The target was a DUF6894 domain-containing protein from Microvirga.

Target sequence, possibly a single domain: MAHCYFDVLNGKQVMRDDEGSEFDSLDTAVQGVARSAAEIGTDRLAKSDTSHVVIVVRDEQDQRACTVTASMKIDWHDQSPQTYHLWSA

Starting nanobody (VHH), numbered sequentially along the chain: QVQLVESGGGLVQPGGSLRLSCAASGFIFALFSMNWYRQVPGQGLEWVTSISVKGDTTYADSVKGRFTVSRDNPKSTVSLQMNSLKPEDTGVYYCMASFVFDGSNEHWGQGTQVTVSS

Structure prediction before any mutation:
Amino acid sequence: MAHCYFDVLNGKQVMRDDEGSEFDSLDTAVQGVARSAAEIGTDRLAKSDTSHVVIVVRDEQDQRACTVTASMKIDWHDQSPQTYHLWSA
Amino acid sequence: QVQLVESGGGLVQPGGSLRLSCAASGFIFALFSMNWYRQVPGQGLEWVTSISVKGDTTYADSVKGRFTVSRDNPKSTVSLQMNSLKPEDTGVYYCMASFVFDGSNEHWGQGTQVTVSS
Repeated sequence: MAHCYFDVLNGKQVMRDDEGSEFDSLDTAVQGVARSAAEIGTDRLAKSDTSHVVIVVRDEQDQRACTVTASMKIDWHDQSPQTYHLWSA
Repeated sequence: QVQLVESGGGLVQPGGSLRLSCAASGFIFALFSMNWYRQVPGQGLEWVTSISVKGDTTYADSVKGRFTVSRDNPKSTVSLQMNSLKPEDTGVYYCMASFVFDGSNEHWGQGTQVTVSS
């Protein structure tokens, strides 16, 4: 069993988790965080061209066990007629 | 598999009480503000109450003094104590979770029916 704390970094904003949650293991907690970060990132990308989600997992000794980062972006390309023939040359 | 499951609804007489519960799974509960909304027959969705990640509560004017929201982060639950119920409180009550910073990543429950009638 592991008691883990989750801090969220959002640019200059930080939300610190002071209560924590119980998990079967640290690995289980990290898997849950990775899922959450991906889902939050996907929702943000649907509303913007970029998404950046950073969640820090801390253990009971207040030590950082890992950091989960989900970064996604949409790069729009110039609609120049010459763009597509570059792959034919 | 994000899930929010509401329970505790039912039929109650005016002046009665109910306690609603919402059990959350599949996301990190501590990172989300929790909200209660209700769908009143013939009207749109109405915000009822919210509780922040730090436990700060806010209420719609129509329920202040009668309703109390609370959360239990270790158990991943939010509760709504409803006292002095009125017929106008009748509706389907939904639990909603939204991400702490910008309300992104909204998750909704399926709702629980509350009926206040003689």

All structures and outcomes were computed rather than measured, with each effect drawn from a comparison of predicted interfaces.

## Mutant 1: position 103

Gly103→Ser, in the nanobody's CDR3 loop, was predicted to diminish binding. Serine added a hydroxyl and restricted a flexible backbone, but neither design could be placed reliably on the target, so contacts offered no explanation. The starting design remained the baseline.

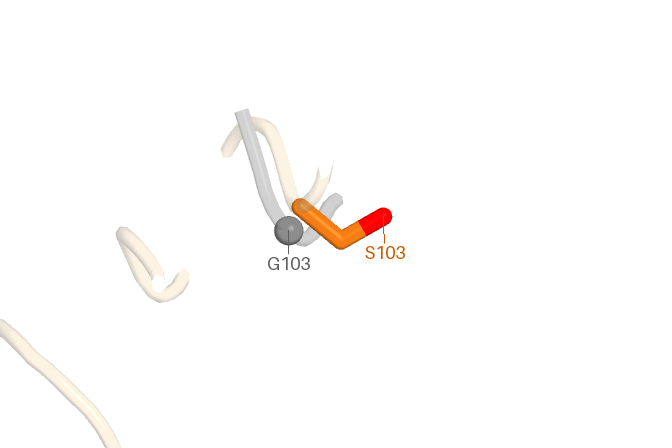
Gly103→Ser, with the old binder overlaid on the new pose and no target residue near enough to draw; close-ups show old side chains in gray, new ones in orange and target residues in blue. Here and below, any dashes link polar atoms that lie close in one sampled model; the text goes by what most predictions agree on, which may be fewer bonds.

## Mutant 2: position 32

Phe32→Tyr, in CDR1, left predicted binding essentially unchanged. The baseline had no dependable pose, and the new tyrosine only grazed the target's Ile40, with no hydrogen-bond partner evident for its hydroxyl. The edit was set aside.

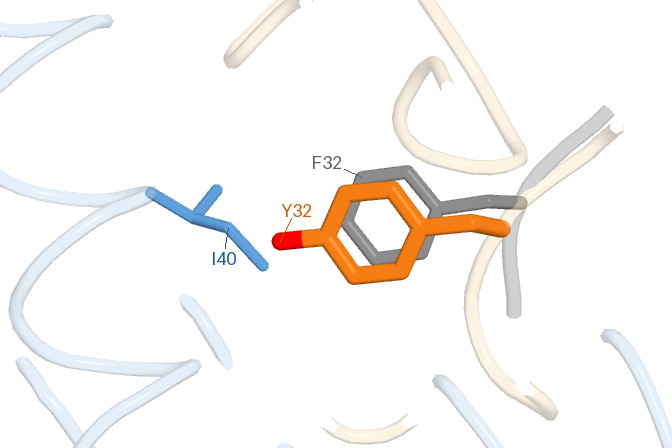
Phe32→Tyr, shown with target Ile40.

## Mutant 3: position 99

With Phe99→Ile in CDR3, the nanobody was expected to be a weaker binder. An aromatic ring gave way to a smaller, branched side chain, but the pose was uncertain both before and after, leaving the cause unknown. The baseline stood.

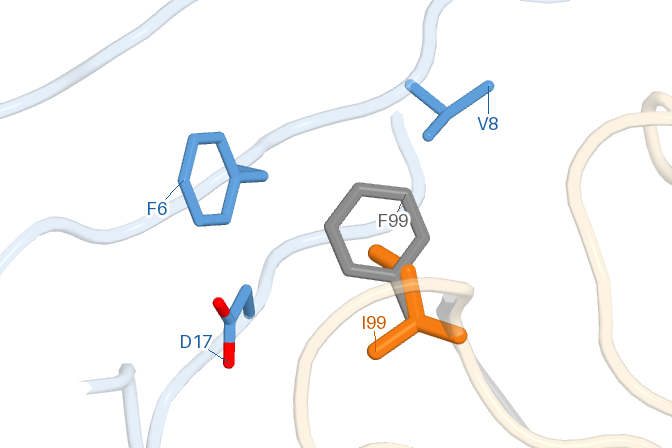
Phe99→Ile, with the old binder overlaid on the new pose and target Phe6, Val8 and Asp17 drawn.

## Mutant 4: positions 32 and 99

Phe32→Tyr and Phe99→Val together were predicted to boost binding. A defined pose now emerged along a target helix. The binder's Tyr32 rested against target Ser36 and hydrogen-bonded to Ser36 and Glu39, while its Val99 packed against target Glu39, Ile40 and Asp43.

The compact valine may have let the tyrosine reach its partners, since tyrosine alone had made little difference. Valine was not tested alone, however, so the credit belonged to the pair. Both edits entered the baseline.

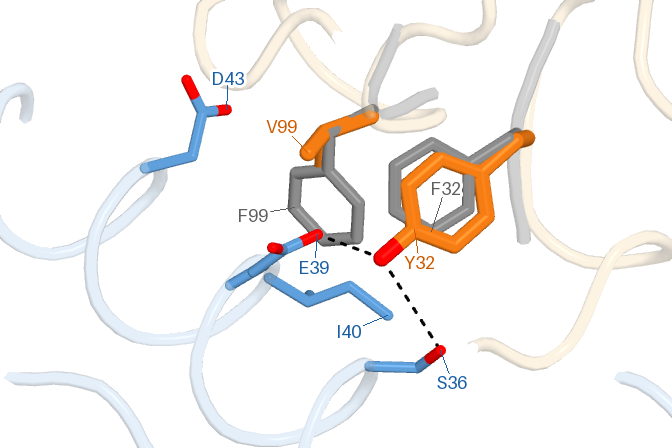
Phe32→Tyr and Phe99→Val, with the old binder overlaid on the new pose and target Ser36, Glu39, Ile40 and Asp43 drawn.

## Mutant 5: position 30

Ala30→Lys, in CDR1, gave what was expected to be a stronger binder. Alanine had made no consistent contact. The longer, positively charged lysine formed a salt bridge with Asp17 in a target loop, lay against that residue and target Phe6, and hydrogen-bonded to the Phe6 backbone.

Elsewhere, binder His107 gained packing on target Glu39, and binder Ser104 lost its hydrogen bond to target Asp43. The new charge pairing plausibly outweighed that loss, and Lys30 was kept.

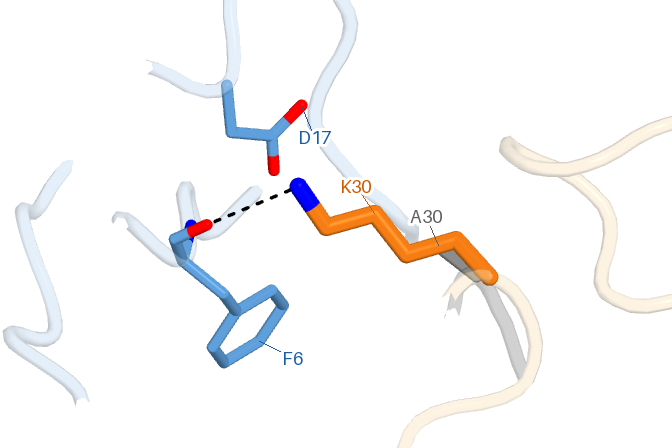
Ala30→Lys, shown with target Phe6 and Asp17.

## Mutant 6: positions 31 and 104

A boost in binding was predicted for Leu31→Phe in CDR1 combined with Ser104→His in CDR3. Leucine had packed against target Val8 and Ile40. Phenylalanine kept those contacts and also reached Phe6 and Ile55, spanning a hydrophobic patch between the target's strands and helix.

Binder Ser104 had only brushed target Asp43, and histidine found no lasting partner. Binder Lys30 lost its bond to the target's Phe6 backbone. Fuller coverage of the patch was the likeliest explanation, though neither edit was isolated. Both were carried forward.

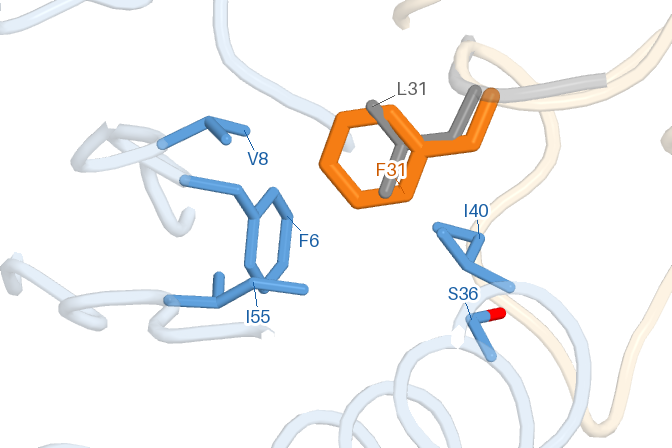
Leu31→Phe, shown with target Phe6, Val8, Ile40 and Ile55.

## Mutant 7: position 30

Lys30→Asn was predicted to diminish binding. Asparagine still packed against target Asp17 but traded the salt bridge for hydrogen bonds to Asp17, Ser21 and the backbone of Gly20. Binder Phe31 left target Ile40 and touched Met15, while the framework's Asn73 gained contact with target Glu19.

Neutral hydrogen bonds apparently could not make up for the lost charge pairing and the disturbed packing next door. The baseline kept Lys30.

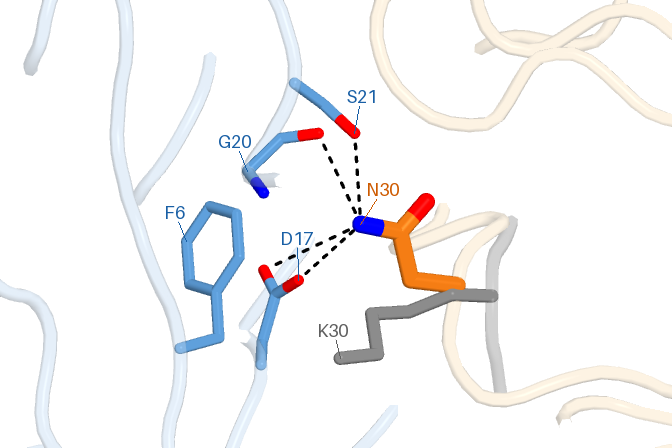
Lys30→Asn, shown with target Phe6, Asp17, Gly20 and Ser21.

## Mutant 8: positions 31 and 32

The mutant carrying Phe31→Leu and Tyr32→Phe was expected to be a much weaker binder. These reversions shrank the side chain covering the target's hydrophobic patch and removed the hydroxyl that had bonded to target Ser36 and Glu39. No reliable pose survived, and the loss could not be divided between the edits. Neither was kept.

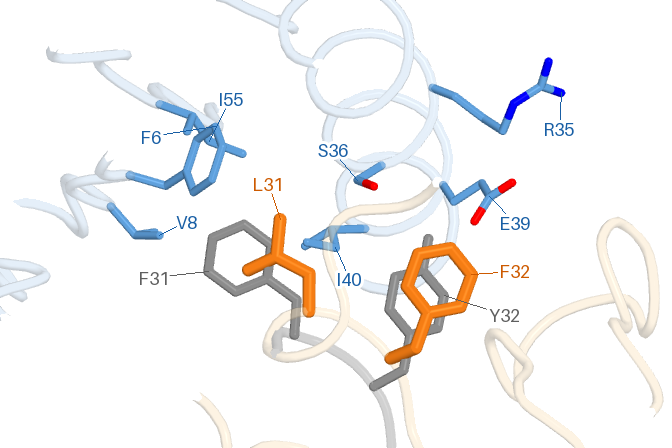
Phe31→Leu and Tyr32→Phe, shown with target Phe6, Val8, Ser36, Glu39, Ile40 and Ile55.

## Mutant 9: position 100

Val100→Ser, in CDR3, was predicted to boost binding. Valine had pressed a nonpolar side chain against the target's Asp43, whereas serine donated a hydrogen bond to it. A carboxylate gives up favorable interactions with water when covered, and the hydroxyl probably repaid some of that cost. Ser100 joined the baseline.

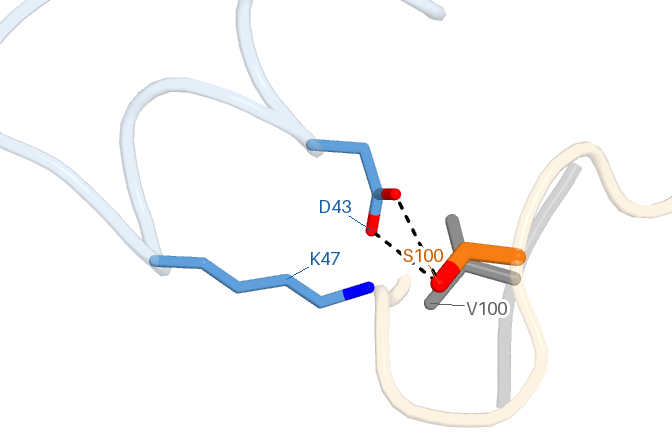
Val100→Ser, shown with target Asp43 and Lys47.

## Mutant 10: positions 32 and 100

Pairing Tyr32→Ile with Ser100→Leu was predicted to diminish binding sharply. The old side chains had hydrogen-bonded along the target helix, tyrosine to Ser36 and Glu39 and serine to Asp43. Their hydrocarbon replacements could not do so, and the pose became uncertain. Either edit might have been responsible, and both were discarded.

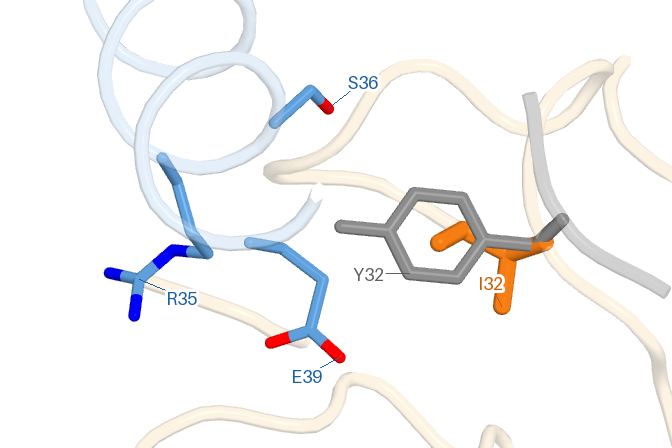
Tyr32→Ile, shown with target Arg35, Ser36 and Glu39.

## Mutant 11: positions 31 and 99

Phe31→Leu with Val99→Asp produced what was expected to be a far weaker binder. Leucine held on to target Val8 and Ile40 but lost Phe6 and Ile55. Aspartate gave up valine's packing on the helix and placed a negative charge close to target Asp43.

Binder Lys30 regained its bond to the target's Phe6 backbone, and binder Asn105 bonded to target Asp43. Charge repulsion and thinner packing probably outweighed these gains, though their shares were unknown. The baseline was unchanged.

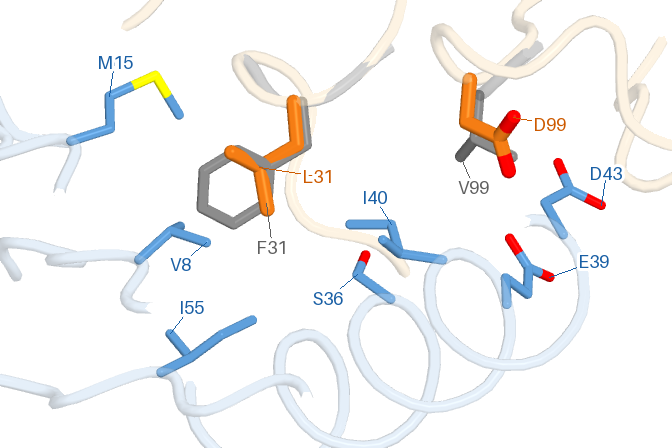
Phe31→Leu and Val99→Asp, shown with target Val8, Glu39, Ile40, Asp43 and Ile55.

## Mutant 12: positions 26 and 103

For Gly26→Asp in CDR1 together with Gly103→Glu in CDR3, the prediction was greatly diminished binding. Binder Gly26 had skimmed target Gly32 and Arg35, and the aspartate hydrogen-bonded to Arg35 through its backbone. Binder position 103 had no stable contact before or after.

These contacts did not explain the decline. Lost glycine flexibility or extra negative charge facing an acidic surface might have contributed. Neither edit was retained.

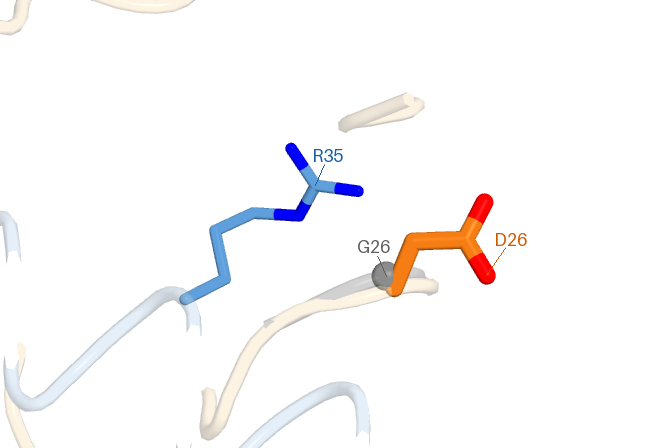
Gly26→Asp, shown with target Arg35.

## Mutant 13: position 32

On its own, Tyr32→Phe was expected to make a much weaker binder. The ring now packed against target Glu39 rather than Ser36, and the hydrogen bonds to both were gone. Because only the hydroxyl had been removed, this mutant pointed to that group as a key part of the modelled interface. It may also have accounted for much of the loss in mutant 8. Tyr32 stayed.

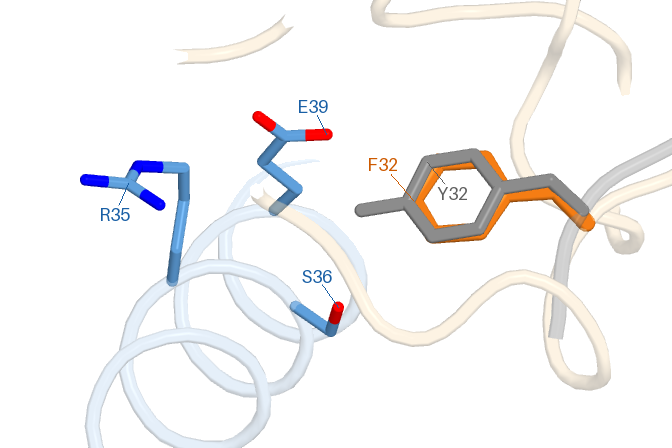
Tyr32→Phe, shown with target Arg35, Ser36 and Glu39.

## Mutant 14: positions 32 and 100

Tyr32→Phe plus Ser100→Lys was predicted to diminish binding severely. The baseline's hydrogen bonds from these positions to target Ser36, Glu39 and Asp43 gave way to an undefined pose. Lysine could in principle have paired with Asp43, but it offered no rescue. Since the phenylalanine edit was already damaging alone, little could be concluded about lysine itself. Both were dropped.

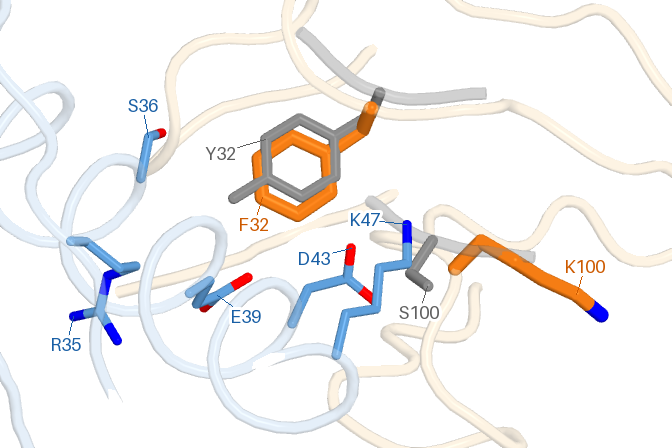
Tyr32→Phe and Ser100→Lys, shown with target Ser36, Glu39, Asp43 and Lys47.

## Mutant 15: positions 101 and 103

With Phe101→Glu and Gly103→Ser, both in CDR3, the nanobody was expected to be a stronger binder. Position 101 made no persistent contact in either form. At position 103, where glycine had lacked a partner, serine hydrogen-bonded to target Asp43.

That bond was a plausible source of the gain, although a contribution from glutamate could not be excluded. The same serine edit had fared poorly in mutant 1, suggesting that its value depended on the surrounding residues and an established pose. Both edits passed into the baseline.

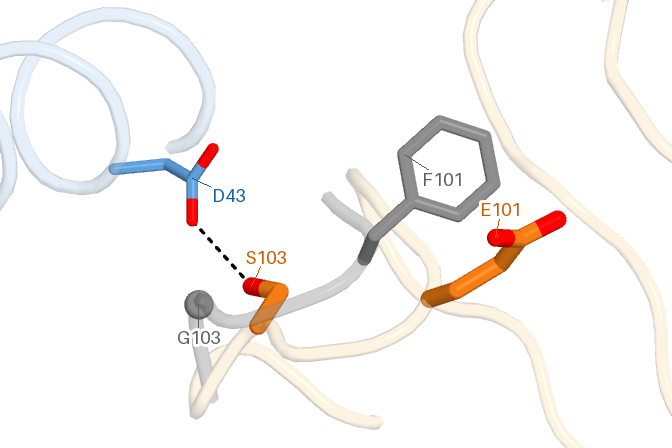
Phe101→Glu and Gly103→Ser, shown with target Asp43.

## Mutant 16: position 31

Phe31→Tyr was predicted to diminish binding substantially. Tyrosine retained packing against target Val8, Ile40 and Ile55, but exchanged packing on target Phe6 for a hydrogen bond to its backbone. The hydroxyl that suited the polar neighbors of binder position 32 was probably costly to bury in this hydrophobic patch. Phe31 was retained.

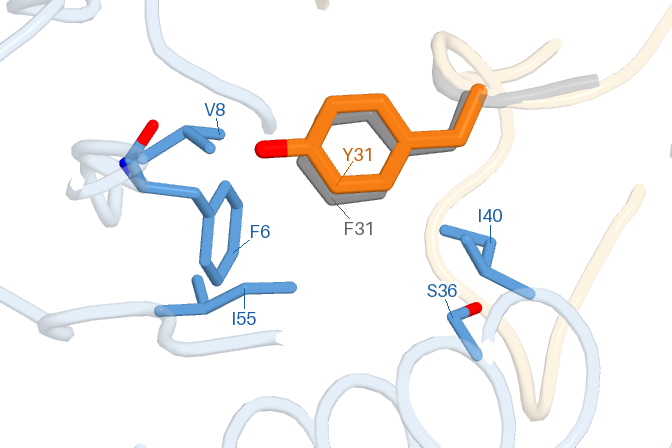
Phe31→Tyr, shown with target Phe6, Val8, Ile40 and Ile55.

## Mutant 17: positions 28 and 99

A far weaker binder was expected from Ile28→Gln in CDR1 combined with Val99→Arg. Isoleucine had nestled against target Phe6, Phe23, Gly32, Val33 and Ser36. The polar glutamine kept the backbone hydrogen bond to Ser36 but packed only on Phe6 and Val33. Arginine formed a salt bridge with target Asp43 and still touched Ile40, but left Glu39.

Binder Asn105 gained a bond to target Asp43, while binder Phe31 and His107 lost contact with target Phe6 and Glu39, respectively. The widespread loss of packing probably dominated, though it could not be assigned to one edit. The baseline stood.

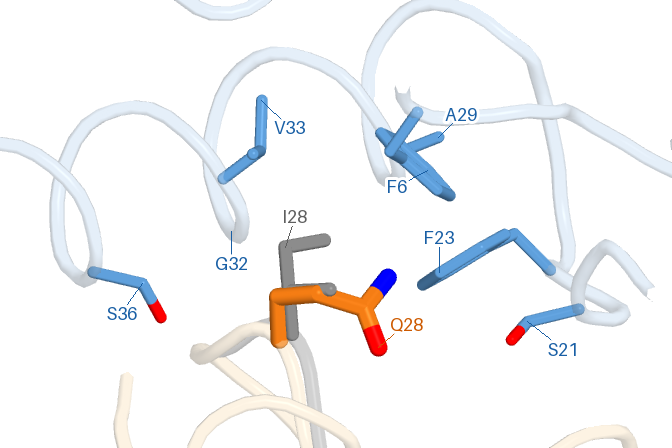
Ile28→Gln, shown with target Phe6, Phe23, Gly32, Val33 and Ser36.

## Mutant 18: position 99

Val99→Lys was predicted to diminish binding. Of valine's target partners, Glu39, Ile40 and Asp43, lysine kept only Ile40 and formed no salt bridge. Binder Lys30 gained a salt bridge with target Glu19, but binder Phe31 lost target Phe6 and Ile40, and binder Ser100 lost its bond to target Asp43. The long side chain seemed to unsettle neighboring contacts, so Val99 was kept.

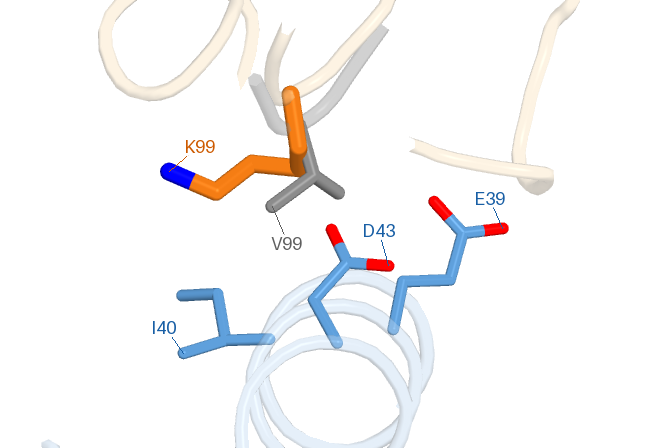
Val99→Lys, shown with target Glu39, Ile40 and Asp43.

## The resulting design

Mutant 15 was the best design overall. It had a confidently modelled interface and was expected to be a far stronger binder than the starting nanobody. It carried Ala30→Lys, Leu31→Phe, Phe32→Tyr, Phe99→Val, Val100→Ser, Phe101→Glu, Gly103→Ser and Ser104→His.

Final sequence: QVQLVESGGGLVQPGGSLRLSCAASGFIFKFYSMNWYRQVPGQGLEWVTSISVKGDTTYADSVKGRFTVSRDNPKSTVSLQMNSLKPEDTGVYYCMASVSEDSHNEHWGQGTQVTVSS

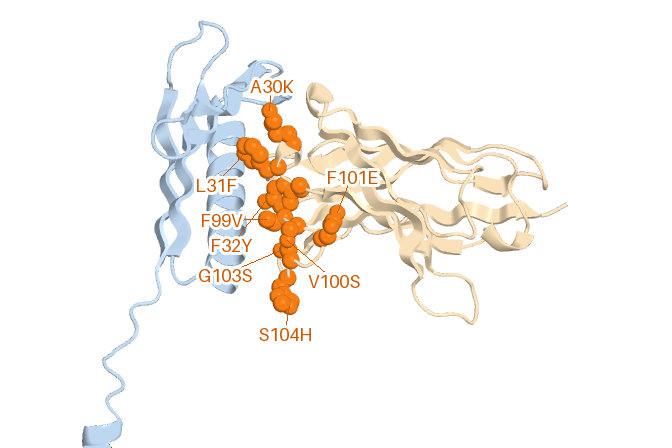
The final complex, with the target in pale blue, the binder in pale orange and side chains that differ from the start as orange spheres.

## What the predictions favored

In CDR1, the predictions favored nonpolar side chains at positions 28 and 31. Binder Ile28 and Phe31 together covered the target's Phe6, Val8, Phe23, Val33, Ile40 and Ile55. Beside them, position 30 did best with a positive charge reaching target Asp17, and position 32 needed tyrosine's hydroxyl for target Ser36 and Glu39.

In CDR3, they favored a compact valine at position 99 against the helix, and small hydrogen-bond donors at 100 and 103 for target Asp43. The binder's unedited Asp102 paired with target Lys47, its Asn105 bonded to target Glu39 and Thr42, and its His107 bonded to Glu39. Framework residues Val2, Asn73 and Pro74 added further contacts, but none of these unedited positions was tested.

The changes to avoid were polar groups in the hydrophobic patch, loss of the charge at binder position 30 or the hydroxyl at 32, and charged side chains of either sign at 99. New hydrogen bonds and salt bridges did not improve predicted binding when they came at the expense of the central packing.